# Exploring a minibinder against carnitinyl-CoA dehydratase

The target is bacterial carnitinyl-CoA dehydratase: MSADIILAADHATFALPEISSGTIADAATLKLPKRIPYHIAMEMLFTGRWLDAAEAHRWGLINHVVPASDLMSKVRTIAVELAEGPPLVFAAIKEVARASENMNFQDALKRITSRQFPTVDRLYGRKIRSKGARAFSEKRKPIWRGH

The starting minibinder: DDEPALVRIHRLGDETQLTREPSGDTLIIADGVMTLRDRSGRVVRRARDDDPLAREVERLFRAR

This is the structural model for those sequences.
């Protein structure tokens, strides 16, 4: 639940067995009904039933299901892409996405455009200072400077 | 234990972290460095990603 991207081998199974020990999975109880269909989430939380990988993927619980032998190759491809990407942009996306879960679209948009997210503020300050805005408008890869 | 069932990817600042289940081992990729930690947080191996040793770090991650 705290991960950004989840990949599974085709033999993986998923459950929230905390109900059998008389407790709840804190993050999962808060997030799961918002991430997959409410009725599926509640069944998992109430009963602790297992989903196989195909069903977990079908409900959008995980991003990819691959044969076990292909799992690490697929993970490597994604990890390389992330490592080569723009870290300030990734941080801004994550902060905005996580913070906006509890606000309506108009409020979230207003916060972005008024630079009320620290990562967004850092990102636009960097672009304004250099050729970032020009590179963006020319549809070319900007040169990243670490700030 | 040789084949992970699940890999969770976590993007934290400039780090990309890959946590495999069930072992709990984490591969951390940052600033061209790969660091393998076990579930206790102990560094098992470290290498620059452009170094031939980086493949050994990945191999250990897959094998654990």
């Amino acid at each position: 639940m705290s991960a950004d991207i989840i990949l599974a081998a085709d033999h993986a199974t998923f459950a929230l067995p905390e109900i059998s020990s008389g407790t709840i999975a804190d993050a999962a109880t808060l997030k799961l009904p918002k991430r997959i269909p409410y009725h599926i989430a509640m069944e998992m939380l109430f009963t602790g039933r297992w989903l196989d990988a195909a069903e977990a993927h079908r409900w959008g619980l995980i991003n990819h299901v691959v044969p076990a032998s292909d799992l690490m190759s697929k993970v490597r491809t994604i990890a390389v892409e992330l490592a080569e990407g723009p870290p300030l942009v990734f941080a801004a996306i994550k902060e905005v996405a996580r913070a906006s879960e509890n606000m309506n679209f108009q409020d979230a948009l207003k916060r972005i455009t008024s630079r009320q997210f620290p990562t967004v503020d850092r990102l636009y300050g960097r672009k304004i200072r250099s050729k970032g805005a020009r590179a963006f408008s020319e549809k070319r890869k900007p040169i990243w400077r670490g700030h | 234990d040789d084949e992970p069932a699940l890999v969770r990817i976590h993007r934290l600042g400039d780090e990309t972290q890959l946590t495999r289940e069930p072992s709990g081992d984490t591969l951390i990729i940052a600033d061209g460095v790969m660091t393998l930690r076990d579930r206790s947080g102990r560094v098992v191996r470290r290498a620059r990603d452009d170094d031939p040793l980086a493949r050994e770090v990945e191999r250990l991650f897959r094998a654990r």

All structures and binding effects here come from computation, not measurement.

## Variant 1

How do A5I, V7F, I9Q and H10Y alter the way the binder recognises the target?

Prediction: Recognition worsens sharply, and no reliable complex emerges. All four positions lie on the binder's first strand, which pairs with a target strand. Val7 normally rests against the target's Leu71 and Val75, and Ile9 against its Ile5, Leu7 and Ile78. Bulky phenylalanine and polar glutamine may suit these hydrophobic sites poorly.

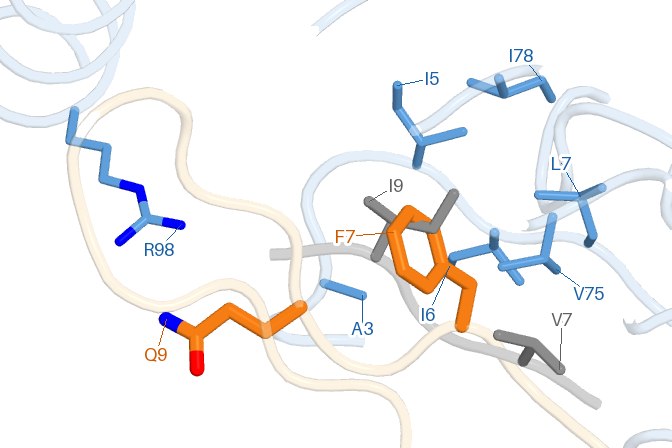
V7F and I9Q near target Leu7, Val75 and Ile78, with old side chains gray, new ones orange and target residues blue. In every panel, a dashed line is a polar contact in that particular model; the text goes by what most predictions agree on, which may be fewer bonds.

## Variant 2

Should R11Q go into the affinity-maturation round?

Prediction: Yes, it seems to boost binding. Like arginine, Gln11 makes backbone hydrogen bonds with the target's Asp4 and Lys94 and touches its Phe90. It also reaches target Leu82, while binder Asp14 meets target Pro87. A smaller, neutral side chain may sit more comfortably beside positive Lys94. This variant becomes the parent sequence.

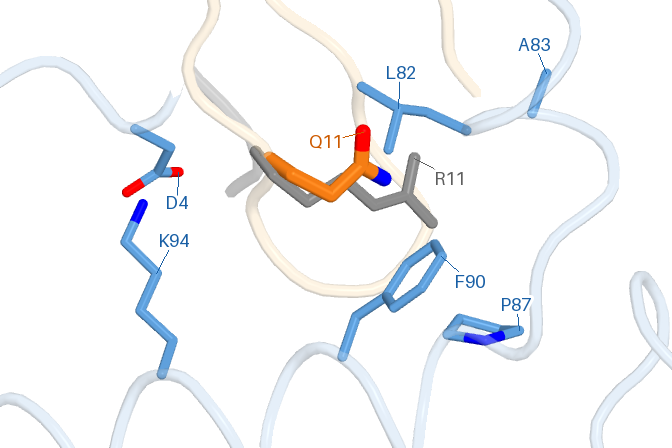
R11Q with target Asp4, Leu82, Phe90 and Lys94.

## Variant 3

Imagine a binder that differs from the parent sequence only by V7G and D51E. How would its affinity compare?

Prediction: Lower affinity. Gly7 keeps the backbone hydrogen bond to target Leu7 but has no side chain to cover the target's Leu71 and Val75. Loop position 51 makes no lasting contact either way, so the missing hydrophobic packing is the likelier cause.

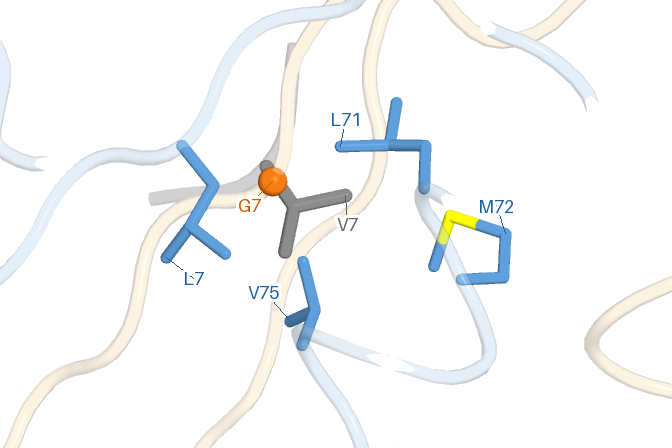
V7G facing target Leu7, Leu71 and Val75.

## Variant 4

Claim: the Q11E, L12I variant is predicted to bind better than the parent sequence. Agree or disagree?

Prediction: Disagree; it binds worse. Glu11 retains glutamine's contacts, and Ile12 only grazes target Lys94, as leucine does, so the contacts offer little explanation. A negative charge may be unwelcome beside the target's Asp4 and its hydrophobic Leu82 and Phe90.

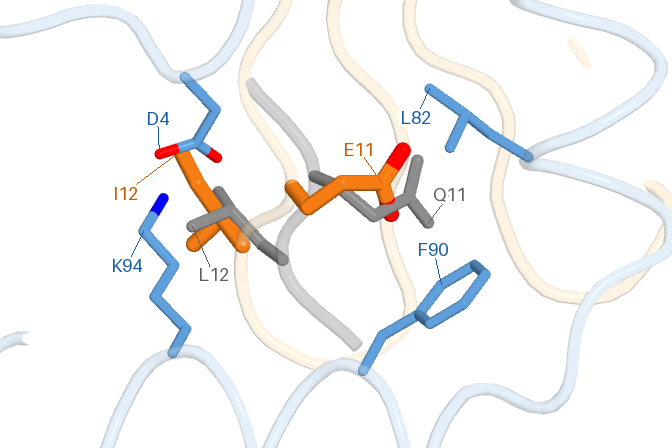
Q11E and L12I near target Asp4, Phe90 and Lys94.

## Variant 5

Consider V7L, H10S, Q11Y and G13W. Do they raise, lower or preserve binding?

Prediction: They lower it greatly, leaving no dependable binding pose. In the parent sequence, loop residue Gly13 lies just against the target's Pro87, Phe90 and Ala91, where tryptophan may not fit. The three strand substitutions also affect contacting residues and could share the blame.

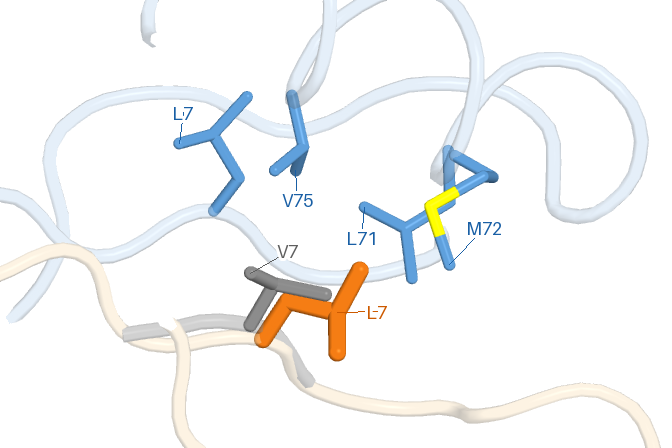
V7L beside target Leu71, Met72 and Val75.

## Variant 6

Rate A5V as positive, negative or null for affinity.

Prediction: Null, most likely. Val5 preserves the backbone hydrogen bond to target Ala9 and adds a contact with target Ala12. Valine suits a strand, but that extra contact seems to count for little, and the parent sequence keeps alanine.

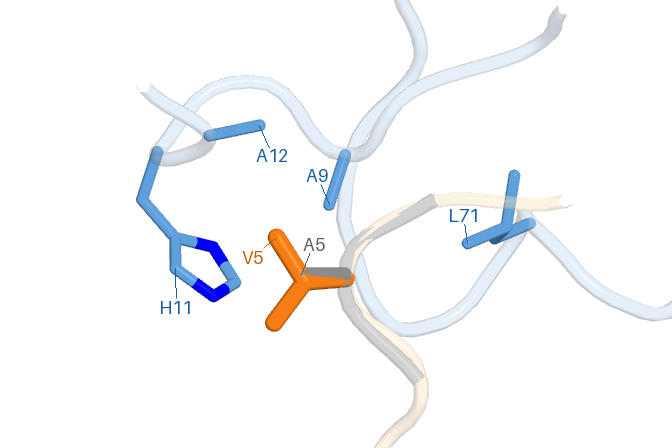
A5V next to target Ala9 and Ala12.

## Variant 7

How do A5S, Q11H, D51M and F61W alter recognition of the target?

Prediction: Recognition worsens. Ser5 picks up target His11, and Met51 stays clear of the interface, but His11 on the binder loses target Leu82. Trp61, on the binder's helix, still touches target Met72, while the binder's Pro4 and Arg62 no longer do. The larger ring may unsettle that cluster, though its effect is not isolated.

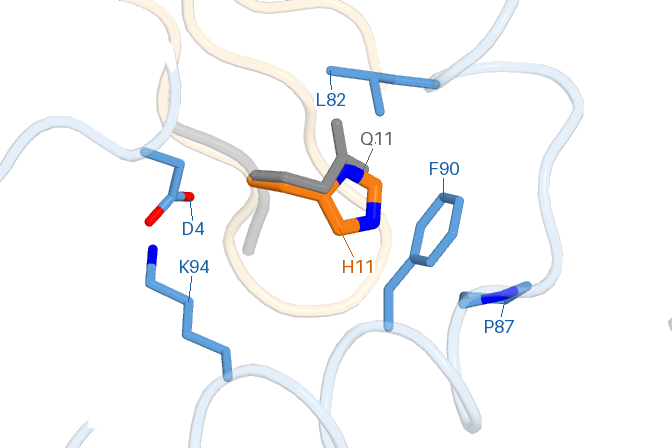
Q11H among target Leu82, Phe90 and Lys94.

## Variant 8

Should A5L, I9V, I29F and E58I go into the affinity-maturation round?

Prediction: No, they seem to undermine binding. Val9 keeps its backbone hydrogen bonds but falls short of the target's Leu7 and Ile78, plausibly leaving a hydrophobic gap. Ile58 gives up glutamate's salt bridge to target Arg76. Leu5 adds a contact with target His11, and Phe29 stays off the interface.

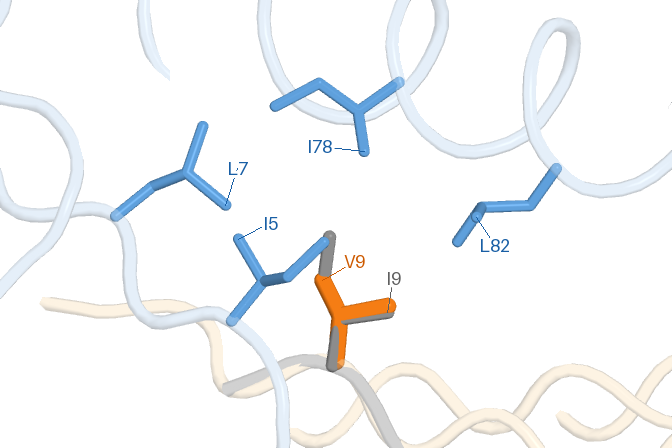
I9V with target Ile5, Leu7 and Ile78.

## Variant 9

Picture the parent sequence with L6M, L12R, D50Q and R62K. How would its affinity compare?

Prediction: Comparable affinity. Met6 loses target Ala8 but still covers the target's Ile6 and Phe14, and Lys62 takes over arginine's contact with target Met72. Position 12 hardly engages the target, and position 50 has no stable contact. The main hydrophobic packing survives, but the parent sequence stays as it is.

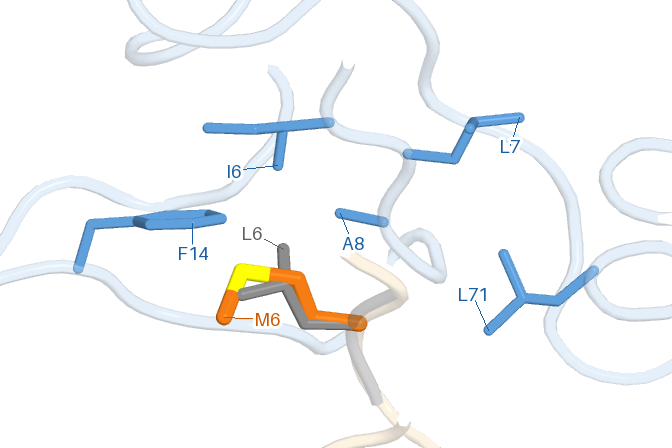
L6M against target Ile6, Ala8 and Phe14.

## Variant 10

Claim: the E58R variant is predicted to bind better than the parent sequence. Agree or disagree?

Prediction: Disagree; it is about equal, so Glu58 stays. Reversing this charge on the binder's helix removes the salt bridge with target Arg76, while binder Arg20 replaces Arg62 against target Met72. The bridge seems dispensable, which points toward other causes for the decline in variant 8.

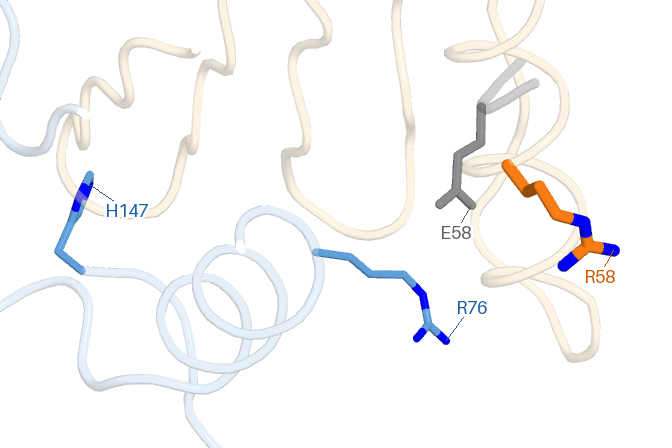
E58R near target Arg76.

## Variant 11

Consider D1S, A5V, L6V and E58R. Do they raise, lower or preserve binding?

Prediction: They raise it. Val5 again reaches target Ala12, while Val6 keeps target Phe14 but gives up Ile6 and Ala8. Ser1 makes no lasting contact, and Arg58 sits near the like-charged target Arg76. These contacts do not readily explain the gain. A5V and E58R are each neutral alone, so the other substitutions or the combination may matter, perhaps because valines favor a strand. All four enter the parent sequence.

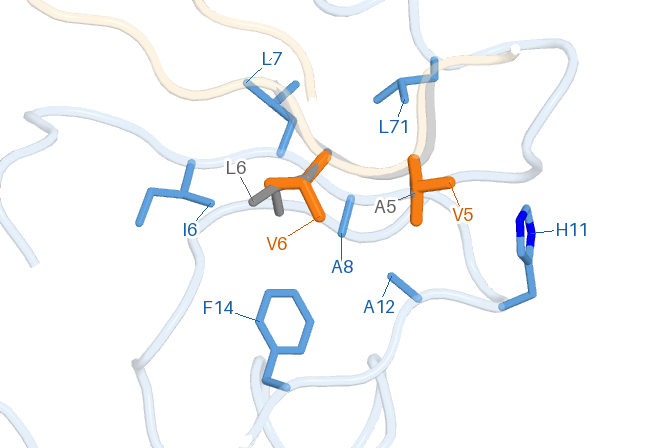
A5V and L6V near target Ile6, Ala12 and Phe14.

## Variant 12

Rate the combination of V6I, V7L, I9L and L12D as positive, negative or null for affinity.

Prediction: Negative, most likely. Ile6 and Leu7 on the binder retain their predecessors' contacts, and Asp12 even forms a salt bridge with target Lys94. Leu9, however, trades the target's Leu7 and Ile78 for Leu82. Together with variant 8, this suggests that shape matters at position 9 as well as hydrophobicity.

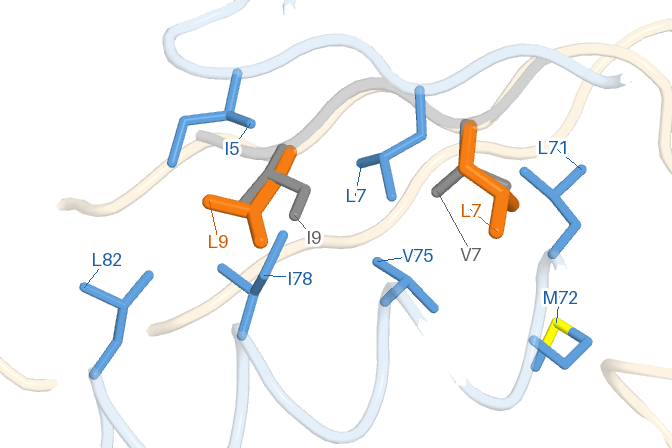
I9L and V7L amid target Leu7, Val75, Ile78 and Leu82.

## Variant 13

How do H10F and L53D alter the way the binder recognises the target?

Prediction: Recognition improves. Phe10 gives up histidine's hydrogen bond to the backbone of target Ser2 but still lies against the target's Ser2 and Ala3. A nonpolar ring may cover this spot better, although Asp53, on the helix and out of contact, could contribute indirectly. Binder Gln11 loses target Leu82, so that contact appears nonessential. Both substitutions join the parent sequence.

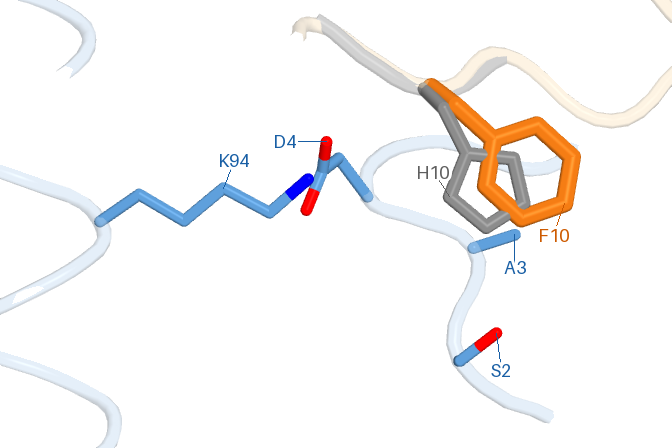
H10F beside target Ser2 and Ala3.

## Variant 14

Should P4D and I9E go into the affinity-maturation round?

Prediction: No, they seem to undermine binding severely, and no credible complex forms. Pro4 normally contacts target Met72, and Ile9 nestles among the target's Ile5, Leu7 and Ile78. Both substitutions bring negative charge to nonpolar surfaces, and burying glutamate at position 9 is probably especially costly.

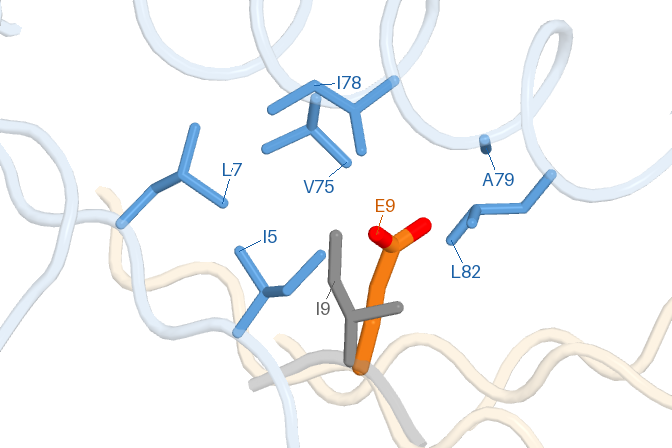
I9E laid onto the parent sequence's pose, near target Ile5, Leu7 and Ile78.

## Variant 15

Imagine adding only F10W and D14E to the parent sequence. How would affinity compare?

Prediction: Roughly unchanged. Trp10 covers the target's Ser2 and Ala3 just as phenylalanine does, and Glu14 maintains the loop's contact with target Pro87. Both sites seem to have room for a larger side chain of similar chemistry, but neither substitution is kept.

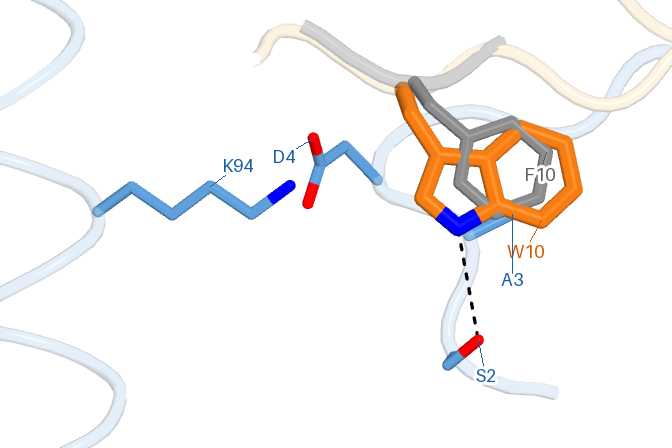
F10W alongside target Ser2 and Ala3.

## Variant 16

Claim: the G13F, L18N, R58W, F61Y variant is predicted to bind better than the parent sequence. Agree or disagree?

Prediction: Disagree; it binds far worse, with no convincing pose. Phe13 may crowd the target's Pro87, Phe90 and Ala91. Asn18 makes the second strand polar where leucine covers the target's Val75 and Ala79. The helix also gains bulk near target Arg76 and Met72, so no single cause can be assigned.

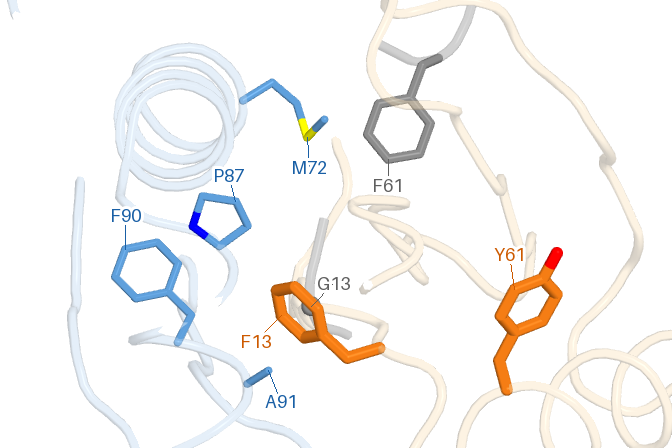
G13F and F61Y with target Met72, Pro87, Phe90 and Ala91.

## Variant 17

Consider G13S and I29K. Do they raise, lower or preserve binding?

Prediction: They lower it steeply. Ser13 brushes the same target residues as glycine, and Lys29, on the third strand, makes no stable target contact. Binder Leu18 loses target Ala79, but the contacts hardly explain so large a drop. The loop may need glycine's backbone freedom, or lysine may disturb the binder's fold.

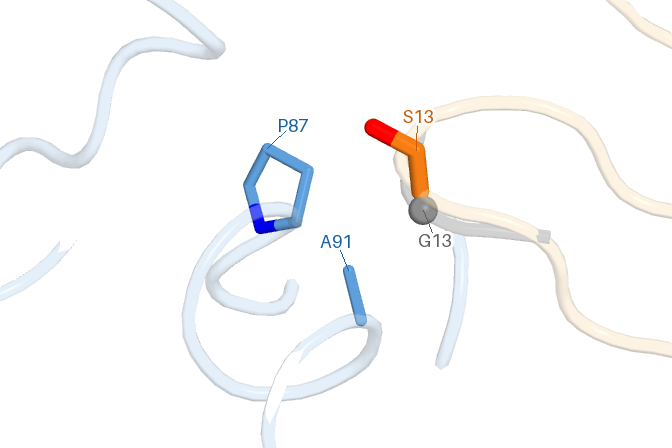
G13S near target Pro87 and Ala91.

## What the target wants from a binder

The best design is variant 13, carrying D1S, A5V, L6V, H10F, R11Q, L53D and E58R. It has a confidently modelled interface and is predicted to bind far better than the starting binder.

Its sequence: SDEPVVVRIFQLGDETQLTREPSGDTLIIADGVMTLRDRSGRVVRRARDDDPDAREVRRLFRAR

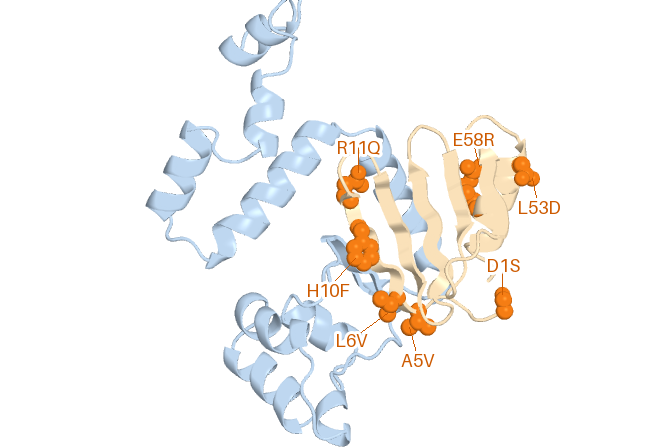
The final complex, with the target pale blue, the binder pale orange and side chains that differ from the start as orange spheres.

The predictions favor a binder strand, residues 5 to 11, that pairs with the target's strand from Asp4 to Ala9. Val7 and Ile9 supply its central hydrophobic packing, and every variant replacing either fares worse, though always alongside other substitutions. Valines suit positions 5 and 6, an aromatic ring suits position 10, and neutral glutamine suits position 11.

Around that strand, the models favor keeping binder Leu18 against the target's Val75 and Ala79, and Pro4 and Phe61 against its Met72. Salt bridges to the target's Arg76 or Lys94 show no clear benefit. The changes to avoid are polar or charged residues on the hydrophobic patch, shrinking or reshaping positions 7 and 9, and replacing Gly13, since every variant that does so suffers a large predicted loss.